The target is a GNAT-family acetyltransferase from Halobacteria.

Target sequence: MEITLASTGQVDDVTELWIELARGQRSHGSHILPEENRSTARDAVLRHTVADELAVAVVDRTVVGFVMFTVETGEYRQDRTRGLIRNIYVRPDDRNEGIGTALLEAAESELADRDADCVTLEAMADNDAARRFYRRHGYEPHRVAFEKSTESDTL

Starting binder sequence: SKFNPKRGIQLADYLYKDGKLSKKDNTEGKKVLRAMKRGENPVMTPSAEKIMKYYYQLLAARKQ

This is the structural model for those sequences.
Amino acid sequence: MEITLASTGQVDDVTELWIELARGQRSHGSHILPEENRSTARDAVLRHTVADELAVAVVDRTVVGFVMFTVETGEYRQDRTRGLIRNIYVRPDDRNEGIGTALLEAAESELADRDADCVTLEAMADNDAARRFYRRHGYEPHRVAFEKSTESDTL
Amino acid sequence: SKFNPKRGIQLADYLYKDGKLSKKDNTEGKKVLRAMKRGENPVMTPSAEKIMKYYYQLLAARKQ
């Protein structure tokens, strides 16, 4: 297993993994459509690749996982420089071999080298496995997002 | 902020395969970018400037 910053030759492979991630997130209530966002996702993957903000896990010349990250540059001044992990994914057949940990640590190391004072990420509220994984790695809840339907039930 | 010639070369190949950069601009522009990668100070050409424009536009469009 090797963890490296992605090359543009890997953009299409990473985009396929992004689509797999998005499909899995649907089972946790994500509103993000997977295939319908392929072009948008590919553009984001390319942008992060060129910016050195995307790392891949490679096993036997196959990309089996990725992490996409950036230093936050929001509109408001803050008392911290925040690193953001946008996505992290390992395909199911390659899970439980430490690949997720290696990707997370690589992103954290890159963000720390870029003067991030902390690292933030989001997980779907009912994705218990992801939440346990992040807790084991020292992440604690920081912000909670709430959602309410505006549709009326009709009988 | 600084142009990275290695990433510029990779981007050029990607844009060519994606139909957004001509074969001529890819070939000629990469010659200049390879020279920059070697630490040389080449004469900047329209083809190389086109690749660099894509590069900076892409970085400016990066979402946070």

Every structure and binding outcome here is a computed prediction, not a measurement.

## Mutant 1: position 18

Problem: Asp18, in the binder's first helix, only grazes the target's Arg42. What does asparagine in place of Asp18 do?

Solution: Predicted binding is essentially unchanged, and the starting sequence remains the working design, the one on which the next mutation is made. Asn18 has no lasting contact with the target, and so faint an interaction probably costs little to lose.

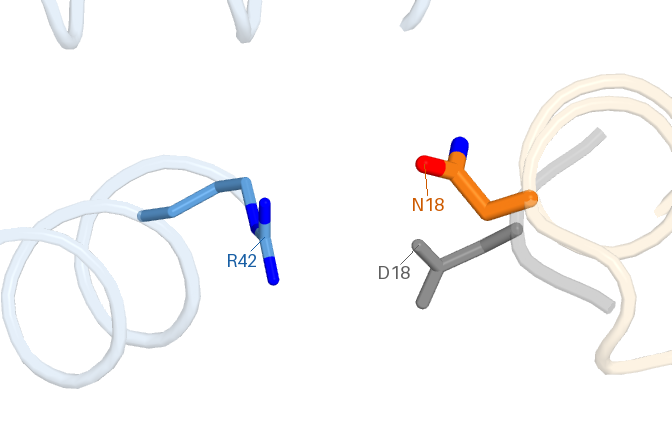
Asparagine (orange) in place of Asp18 (gray), with the target's Arg42 in blue. The close-ups each come from a single predicted structure, whose polar contacts are dashed; the text follows the consensus of the predictions, so the two can differ.

## Mutant 2: position 7

Problem: Arg7, in the binder's first helix, hydrogen-bonds to the backbone of target Ala6, rests against Val50 and forms a salt bridge with Asp52. How does leucine in place of Arg7 fare?

Solution: Computed binding goes down, and the mutation is dropped. The model cannot place this mutant reliably on the target. Leucine's side chain offers neither a charge nor a hydrogen bond, which may explain the loss.

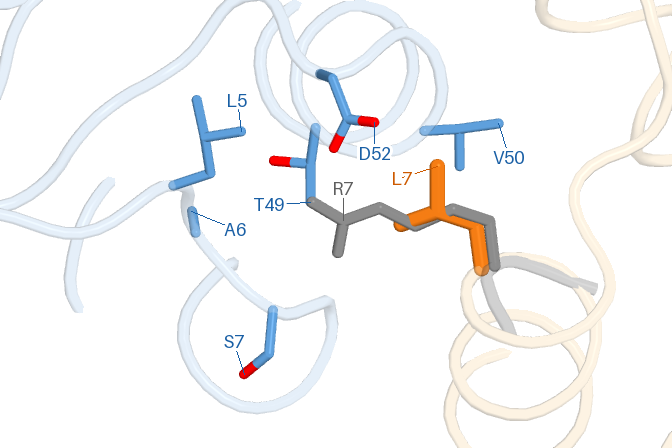
Leucine in place of Arg7, with target residues Ala6, Val50 and Asp52.

## Mutant 3: position 7

Problem: The binder's Arg7 still meets target Ala6, Val50 and Asp52. What happens with lysine in place of Arg7?

Solution: Predicted binding is improved, and this mutant becomes the working design. Lys7 keeps arginine's contacts and adds a hydrogen bond to the backbone of target Thr49. Its compact charged tip may fit among the backbone oxygens better than arginine's broad, flat one.

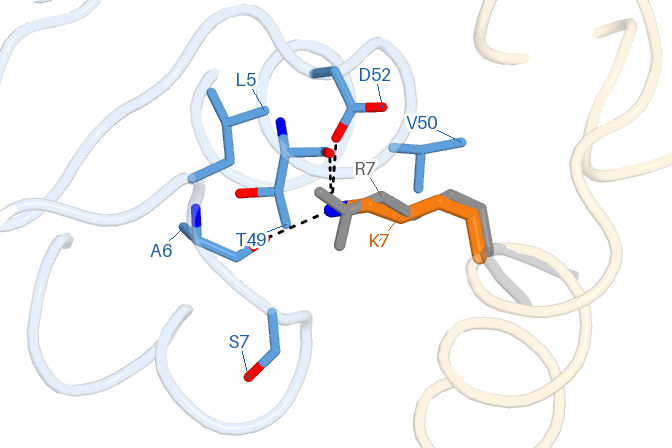
Lysine in place of Arg7, with target residues Ala6, Thr49, Val50 and Asp52.

## Mutant 4: position 10

Problem: Gln10, in the binder's first helix, lies against target Ser7 and Thr8. Its hydrogen bonds with Thr8 involve the backbone of each partner. What follows from threonine in place of Gln10?

Solution: The mutant comes out far behind in the prediction, so Gln10 stays. No dependable bound arrangement emerges. Threonine is polar too, but probably too short to reach the target backbone, and its branched shape is less suited to a helix.

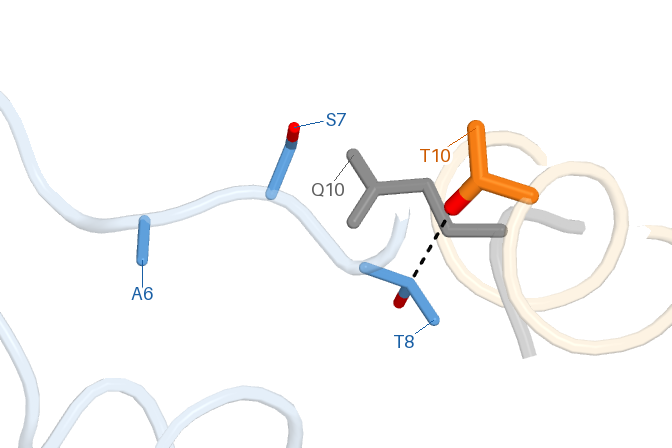
Threonine in place of Gln10, with target residues Ala6, Ser7 and Thr8.

## Mutant 5: position 58

Problem: Leu58, in the binder's third helix, sits against target Leu46 and Arg47. What is the effect of tyrosine in place of Leu58?

Solution: The mutation is predicted to be harmful and is not kept. Tyr58 touches the same residues and also target Val50, but the binder's Leu11 loses contact with Leu46. The larger ring may disturb the packing next door.

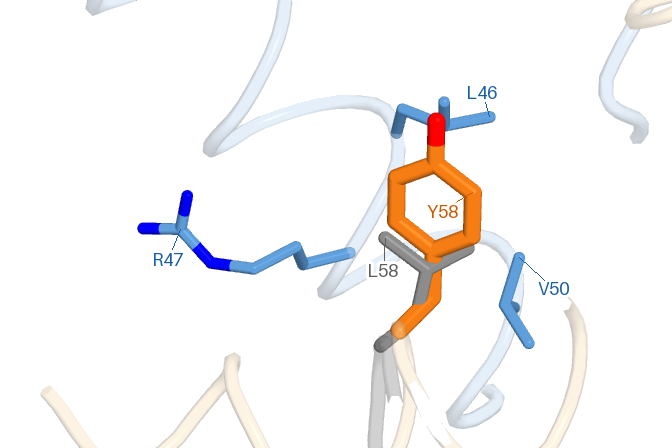
Tyrosine in place of Leu58, with target residues Leu46, Arg47 and Val50.

## Mutant 6: position 10

Problem: The binder's Gln10 touches target Ser7 and hydrogen-bonds with Thr8. How does serine in place of Gln10 compare?

Solution: Computed binding goes down sharply, and the working design keeps glutamine. The mutant's position on the target is uncertain. Serine is unbranched yet fares poorly like threonine, which suggests that their shared lack of reach matters.

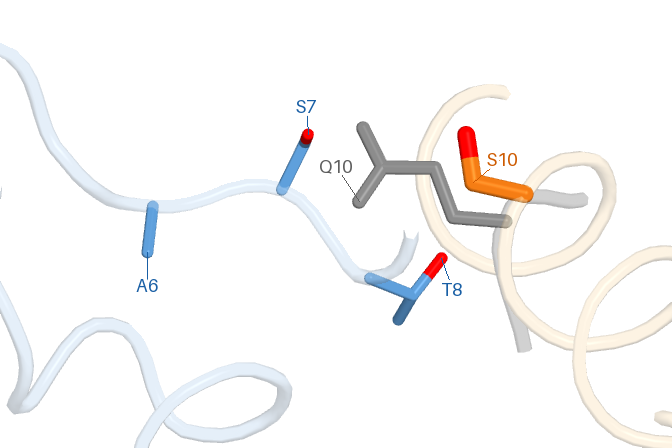
Serine in place of Gln10, near target residues Ala6, Ser7 and Thr8.

## Mutant 7: position 11

Problem: In the working design, Leu11 of the first helix leans on target Leu46. What does tyrosine in place of Leu11 do?

Solution: Predicted binding is about the same, so Leu11 stays. Tyr11 touches target Leu46 and Val50. Elsewhere, the binder's Leu58 and Leu59 gain contact with Val50, and its Asn4 hydrogen-bonds to target Asp52. The contacts do not explain why these additions bring no advantage.

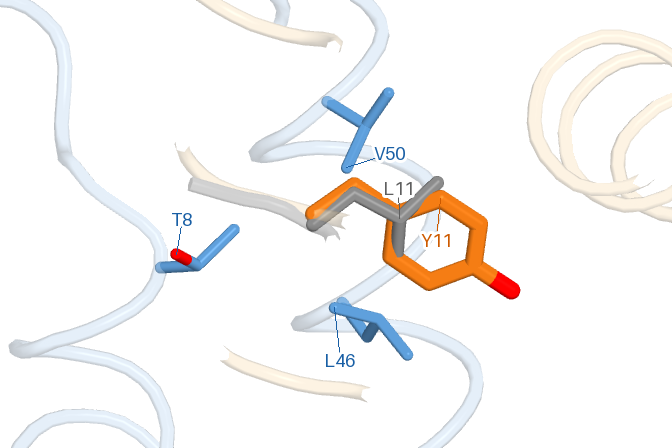
Tyrosine in place of Leu11, with target residues Thr8, Leu46 and Val50.

## Mutant 8: position 10

Problem: The binder's Gln10 presents a flexible, amide-tipped side chain to target Ser7 and Thr8. What about tyrosine in place of Gln10?

Solution: Predicted binding is greatly reduced, and the mutation is discarded. The model finds no convincing way to seat this mutant. Tyrosine is long enough but rigid, so the site seems to need glutamine's shape and hydrogen-bonding pattern as well as its reach.

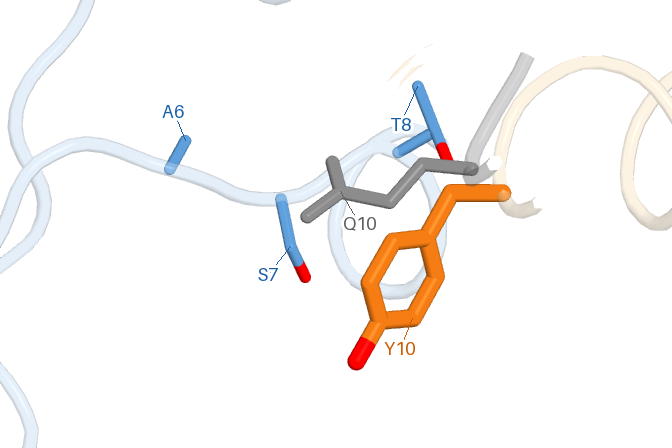
Tyrosine in place of Gln10, beside target residues Ala6, Ser7 and Thr8.

## Mutant 9: position 14

Problem: Tyr14, in the binder's first helix, covers target Thr8, Val11 and Leu46 and hydrogen-bonds to Arg42. How does methionine in place of Tyr14 fare?

Solution: This mutant falls far behind in the prediction and is set aside. Its modelled contacts are too uncertain to read. Methionine is hydrophobic, but a thin, flexible chain probably cannot cover this largely nonpolar patch as a ring does.

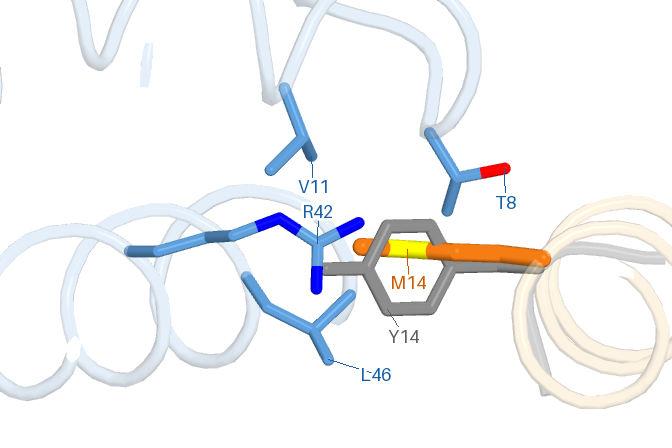
Methionine in place of Tyr14, with target residues Thr8, Val11, Arg42 and Leu46.

## Mutant 10: position 18

Problem: In the current working design, Asp18 forms a salt bridge with target Arg42. What happens with proline in place of Asp18?

Solution: The mutation is predicted to be very harmful, and Asp18 stays. Pro18 makes no stable target contact, although the binder's Leu59 gains one with target Val50. Asparagine was tolerated in the starting design, so lost charge may be only part of the cause. Proline lacks a backbone amide hydrogen and probably strains the helix.

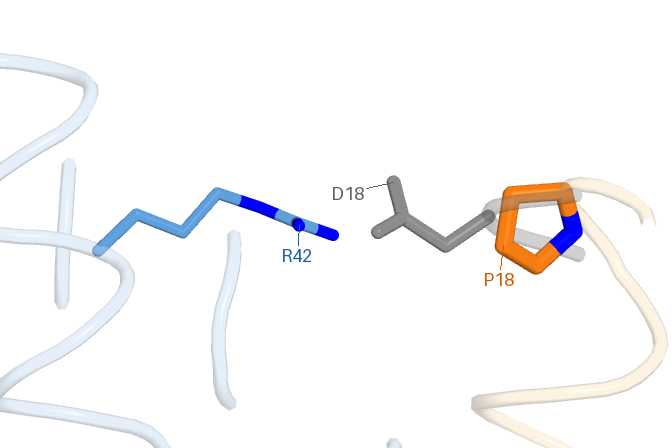
Proline in place of Asp18, with the target's Arg42.

## Mutant 11: position 7

Problem: The binder's Lys7 hydrogen-bonds to the backbones of target Ala6 and Thr49, touches Val50 and pairs with Asp52. What is the effect of tyrosine in place of Lys7?

Solution: Computed binding goes down steeply, so lysine is retained. The prediction yields no trustworthy complex. A neutral ring cannot form the salt bridge and is probably a poor fit among the backbone oxygens.

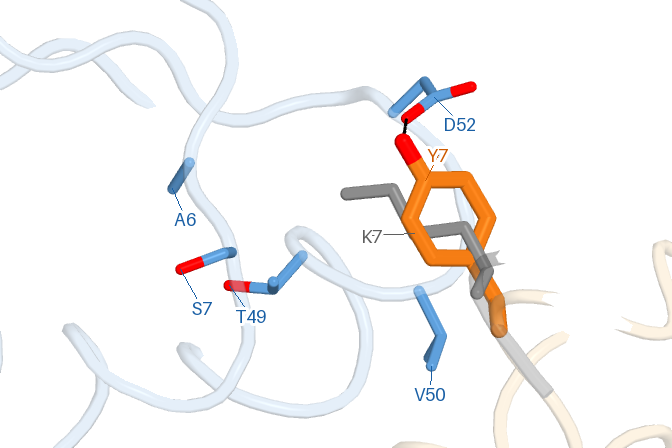
Tyrosine in place of Lys7, with target residues Ala6, Thr49, Val50 and Asp52.

## Mutant 12: position 63

Problem: Lys63, at the end of the binder's third helix, just brushes target Thr73. What does the charge reversal of glutamate in place of Lys63 do?

Solution: It is predicted to be harmless, but offers no gain and is not adopted. Glu63 has the same faint contact with Thr73. In this working design, the position seems too loosely engaged for its charge to matter.

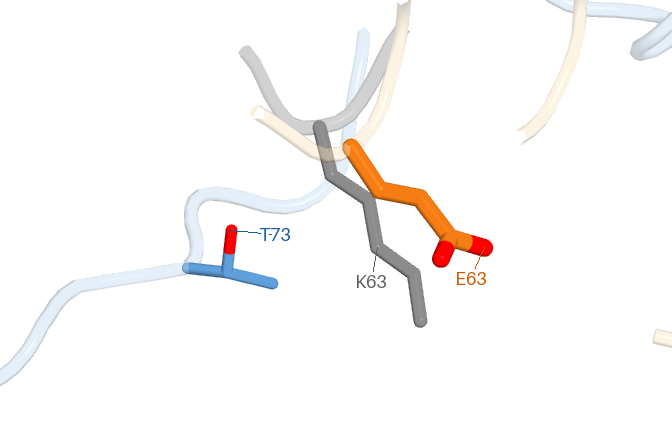
Glutamate in place of Lys63, with the target's Thr73.

## Mutant 13: position 7

Problem: The binder's Lys7 reaches target Ala6, Thr49, Val50 and Asp52. How does serine in place of Lys7 compare?

Solution: Predicted binding is much reduced, and Lys7 stays. Ser7 touches target Val50 and hydrogen-bonds to its backbone, but the salt bridge and the bonds to Ala6 and Thr49 are gone. The binder's Gln10 also loses its hydrogen bond to the backbone of target Thr8. Polarity without length or charge appears insufficient.

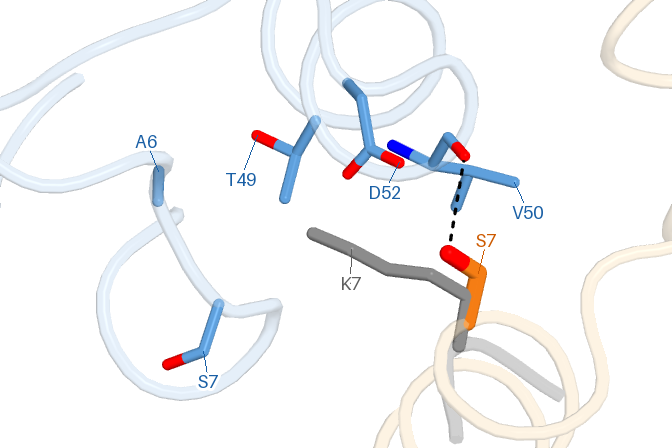
Serine in place of Lys7, near target residues Ala6, Thr49, Val50 and Asp52.

## Mutant 14: position 62

Problem: Arg62, in the binder's third helix, lies along target Arg47, Ala51 and Glu53, forming a salt bridge with Glu53. What follows from serine in place of Arg62?

Solution: The mutant comes out about level in the prediction, leaving the working design as it is. Ser62 merely skims target Arg47. The salt bridge may be worth little overall, perhaps because arginine also brings its positive charge close to that of Arg47.

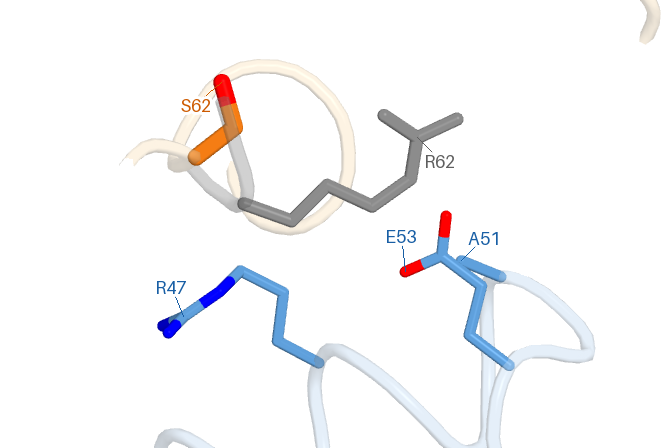
Serine in place of Arg62, with target residues Arg47, Ala51 and Glu53.

## Mutant 15: position 7

Problem: Besides its polar links to target Ala6, Thr49 and Asp52, the binder's Lys7 touches the nonpolar Val50. What about phenylalanine in place of Lys7?

Solution: Computed binding goes down by a wide margin, and the mutation is dropped. The model leaves the binder's placement unresolved. Every uncharged residue tried here has lost ground, suggesting that a positive charge able to reach Asp52 matters more than hydrophobic bulk.

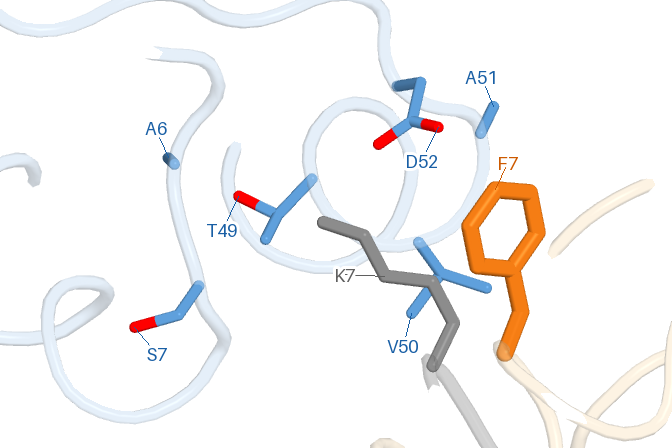
Phenylalanine in place of Lys7, with target residues Ala6, Thr49, Val50 and Asp52.

## Mutant 16: position 14

Problem: The binder's Tyr14 rests on target Thr8, Val11 and Leu46, with a hydrogen bond to Arg42. What happens with phenylalanine in place of Tyr14?

Solution: Computed binding goes up, and Phe14 joins Lys7 in the working design. The ring keeps its contacts and now lies against Arg42 without a hydrogen bond. Taken with the methionine result, this suggests that the ring is what counts. Tyrosine's hydroxyl may not repay the cost of leaving water.

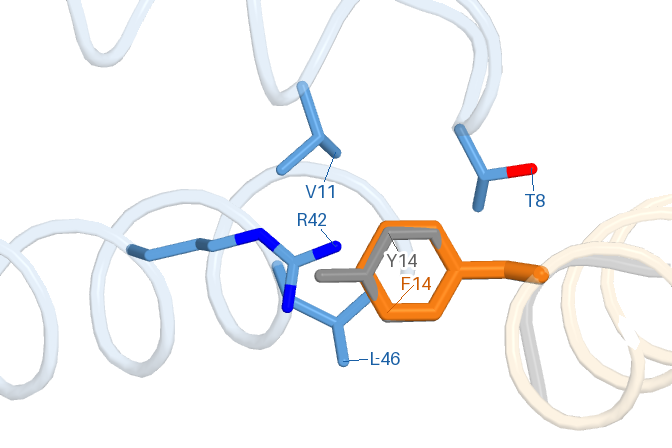
Phenylalanine in place of Tyr14, with target residues Thr8, Val11, Arg42 and Leu46.

## Mutant 17: position 4

Problem: Asn4, in the loop before the binder's first helix, makes only glancing contact with target Asp52. What does glutamine in place of Asn4 do?

Solution: The mutation is predicted to be very harmful and is not kept. Gln4 touches Asp52 just as lightly, but the binder's Lys7 loses its hydrogen bond to the backbone of target Ala6. The binder's Gln10 also loses contact with target Ser7 and its bond to the Thr8 backbone. Asparagine often caps the start of a helix, so Asn4 may help position these residues in a way glutamine cannot.

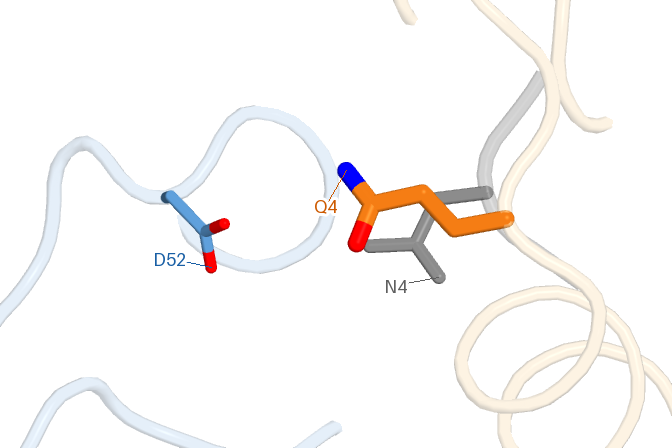
Glutamine in place of Asn4, with the target's Asp52.

## Mutant 18: position 62

Problem: In the working design, Arg62 now touches target Ala51 and Glu53, with a salt bridge to the latter. How does asparagine in place of Arg62 fare?

Solution: This mutant comes out ahead in the prediction and becomes the working design. Asn62 settles against target Arg47 and His48 and hydrogen-bonds to His48 and Glu53, although the binder's Leu11 loses contact with target Leu46. A neutral amide seems to suit this mixed-charge surface, making bonds that serine did not.

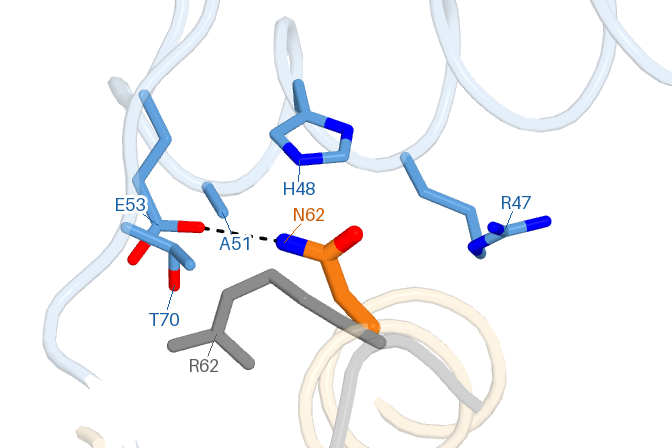
Asparagine in place of Arg62, with target residues Arg47, His48, Ala51 and Glu53.

## The final design

The best design overall has lysine in place of Arg7, phenylalanine in place of Tyr14 and asparagine in place of Arg62. It comes out far ahead of the starting design in the prediction, and its interface is modelled with confidence.

Final binder sequence: SKFNPKKGIQLADFLYKDGKLSKKDNTEGKKVLRAMKRGENPVMTPSAEKIMKYYYQLLAANKQ

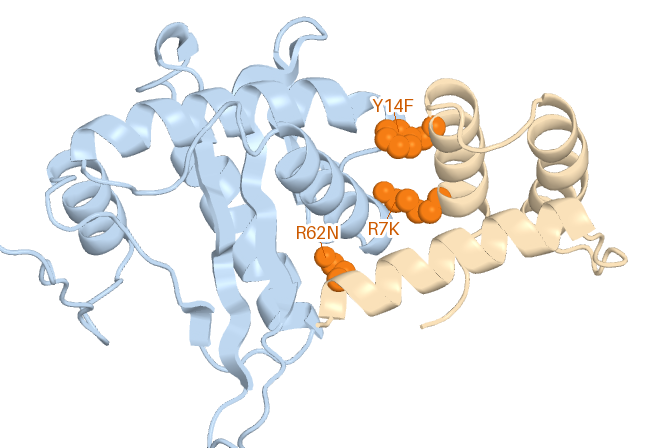
The whole final complex, with the target in pale blue, the binder in pale orange and the changed side chains Lys7, Phe14 and Asn62 as orange spheres.

## What this target wants

On the binder's first helix, the predictions favor lysine at position 7, where a slender, positive side chain reaches target Asp52 and the backbones of Ala6 and Thr49. They favor glutamine at position 10, for hydrogen bonds with target Thr8. At position 14 they favor an aromatic ring, preferably phenylalanine, over target Thr8, Val11, Arg42 and Leu46.

On the binder's third helix, Tyr55, Leu58 and Leu59 cover the patch formed by target Leu46, Arg47, Val50 and Ala51, though only Leu58 was varied. Position 62 does best with asparagine, bonding to target His48 and Glu53. In the final model, the binder's Asp18 and Lys63 form salt bridges with target Arg42 and Glu53 respectively, but each tolerated a replacement earlier, when its contact was faint.

The predictions argue against uncharged residues at binder position 7, short or aromatic ones at 10, methionine at 14, proline at 18 and tyrosine at 58. They also favor keeping Asn4, which hardly meets the target but appears to support the residues that do.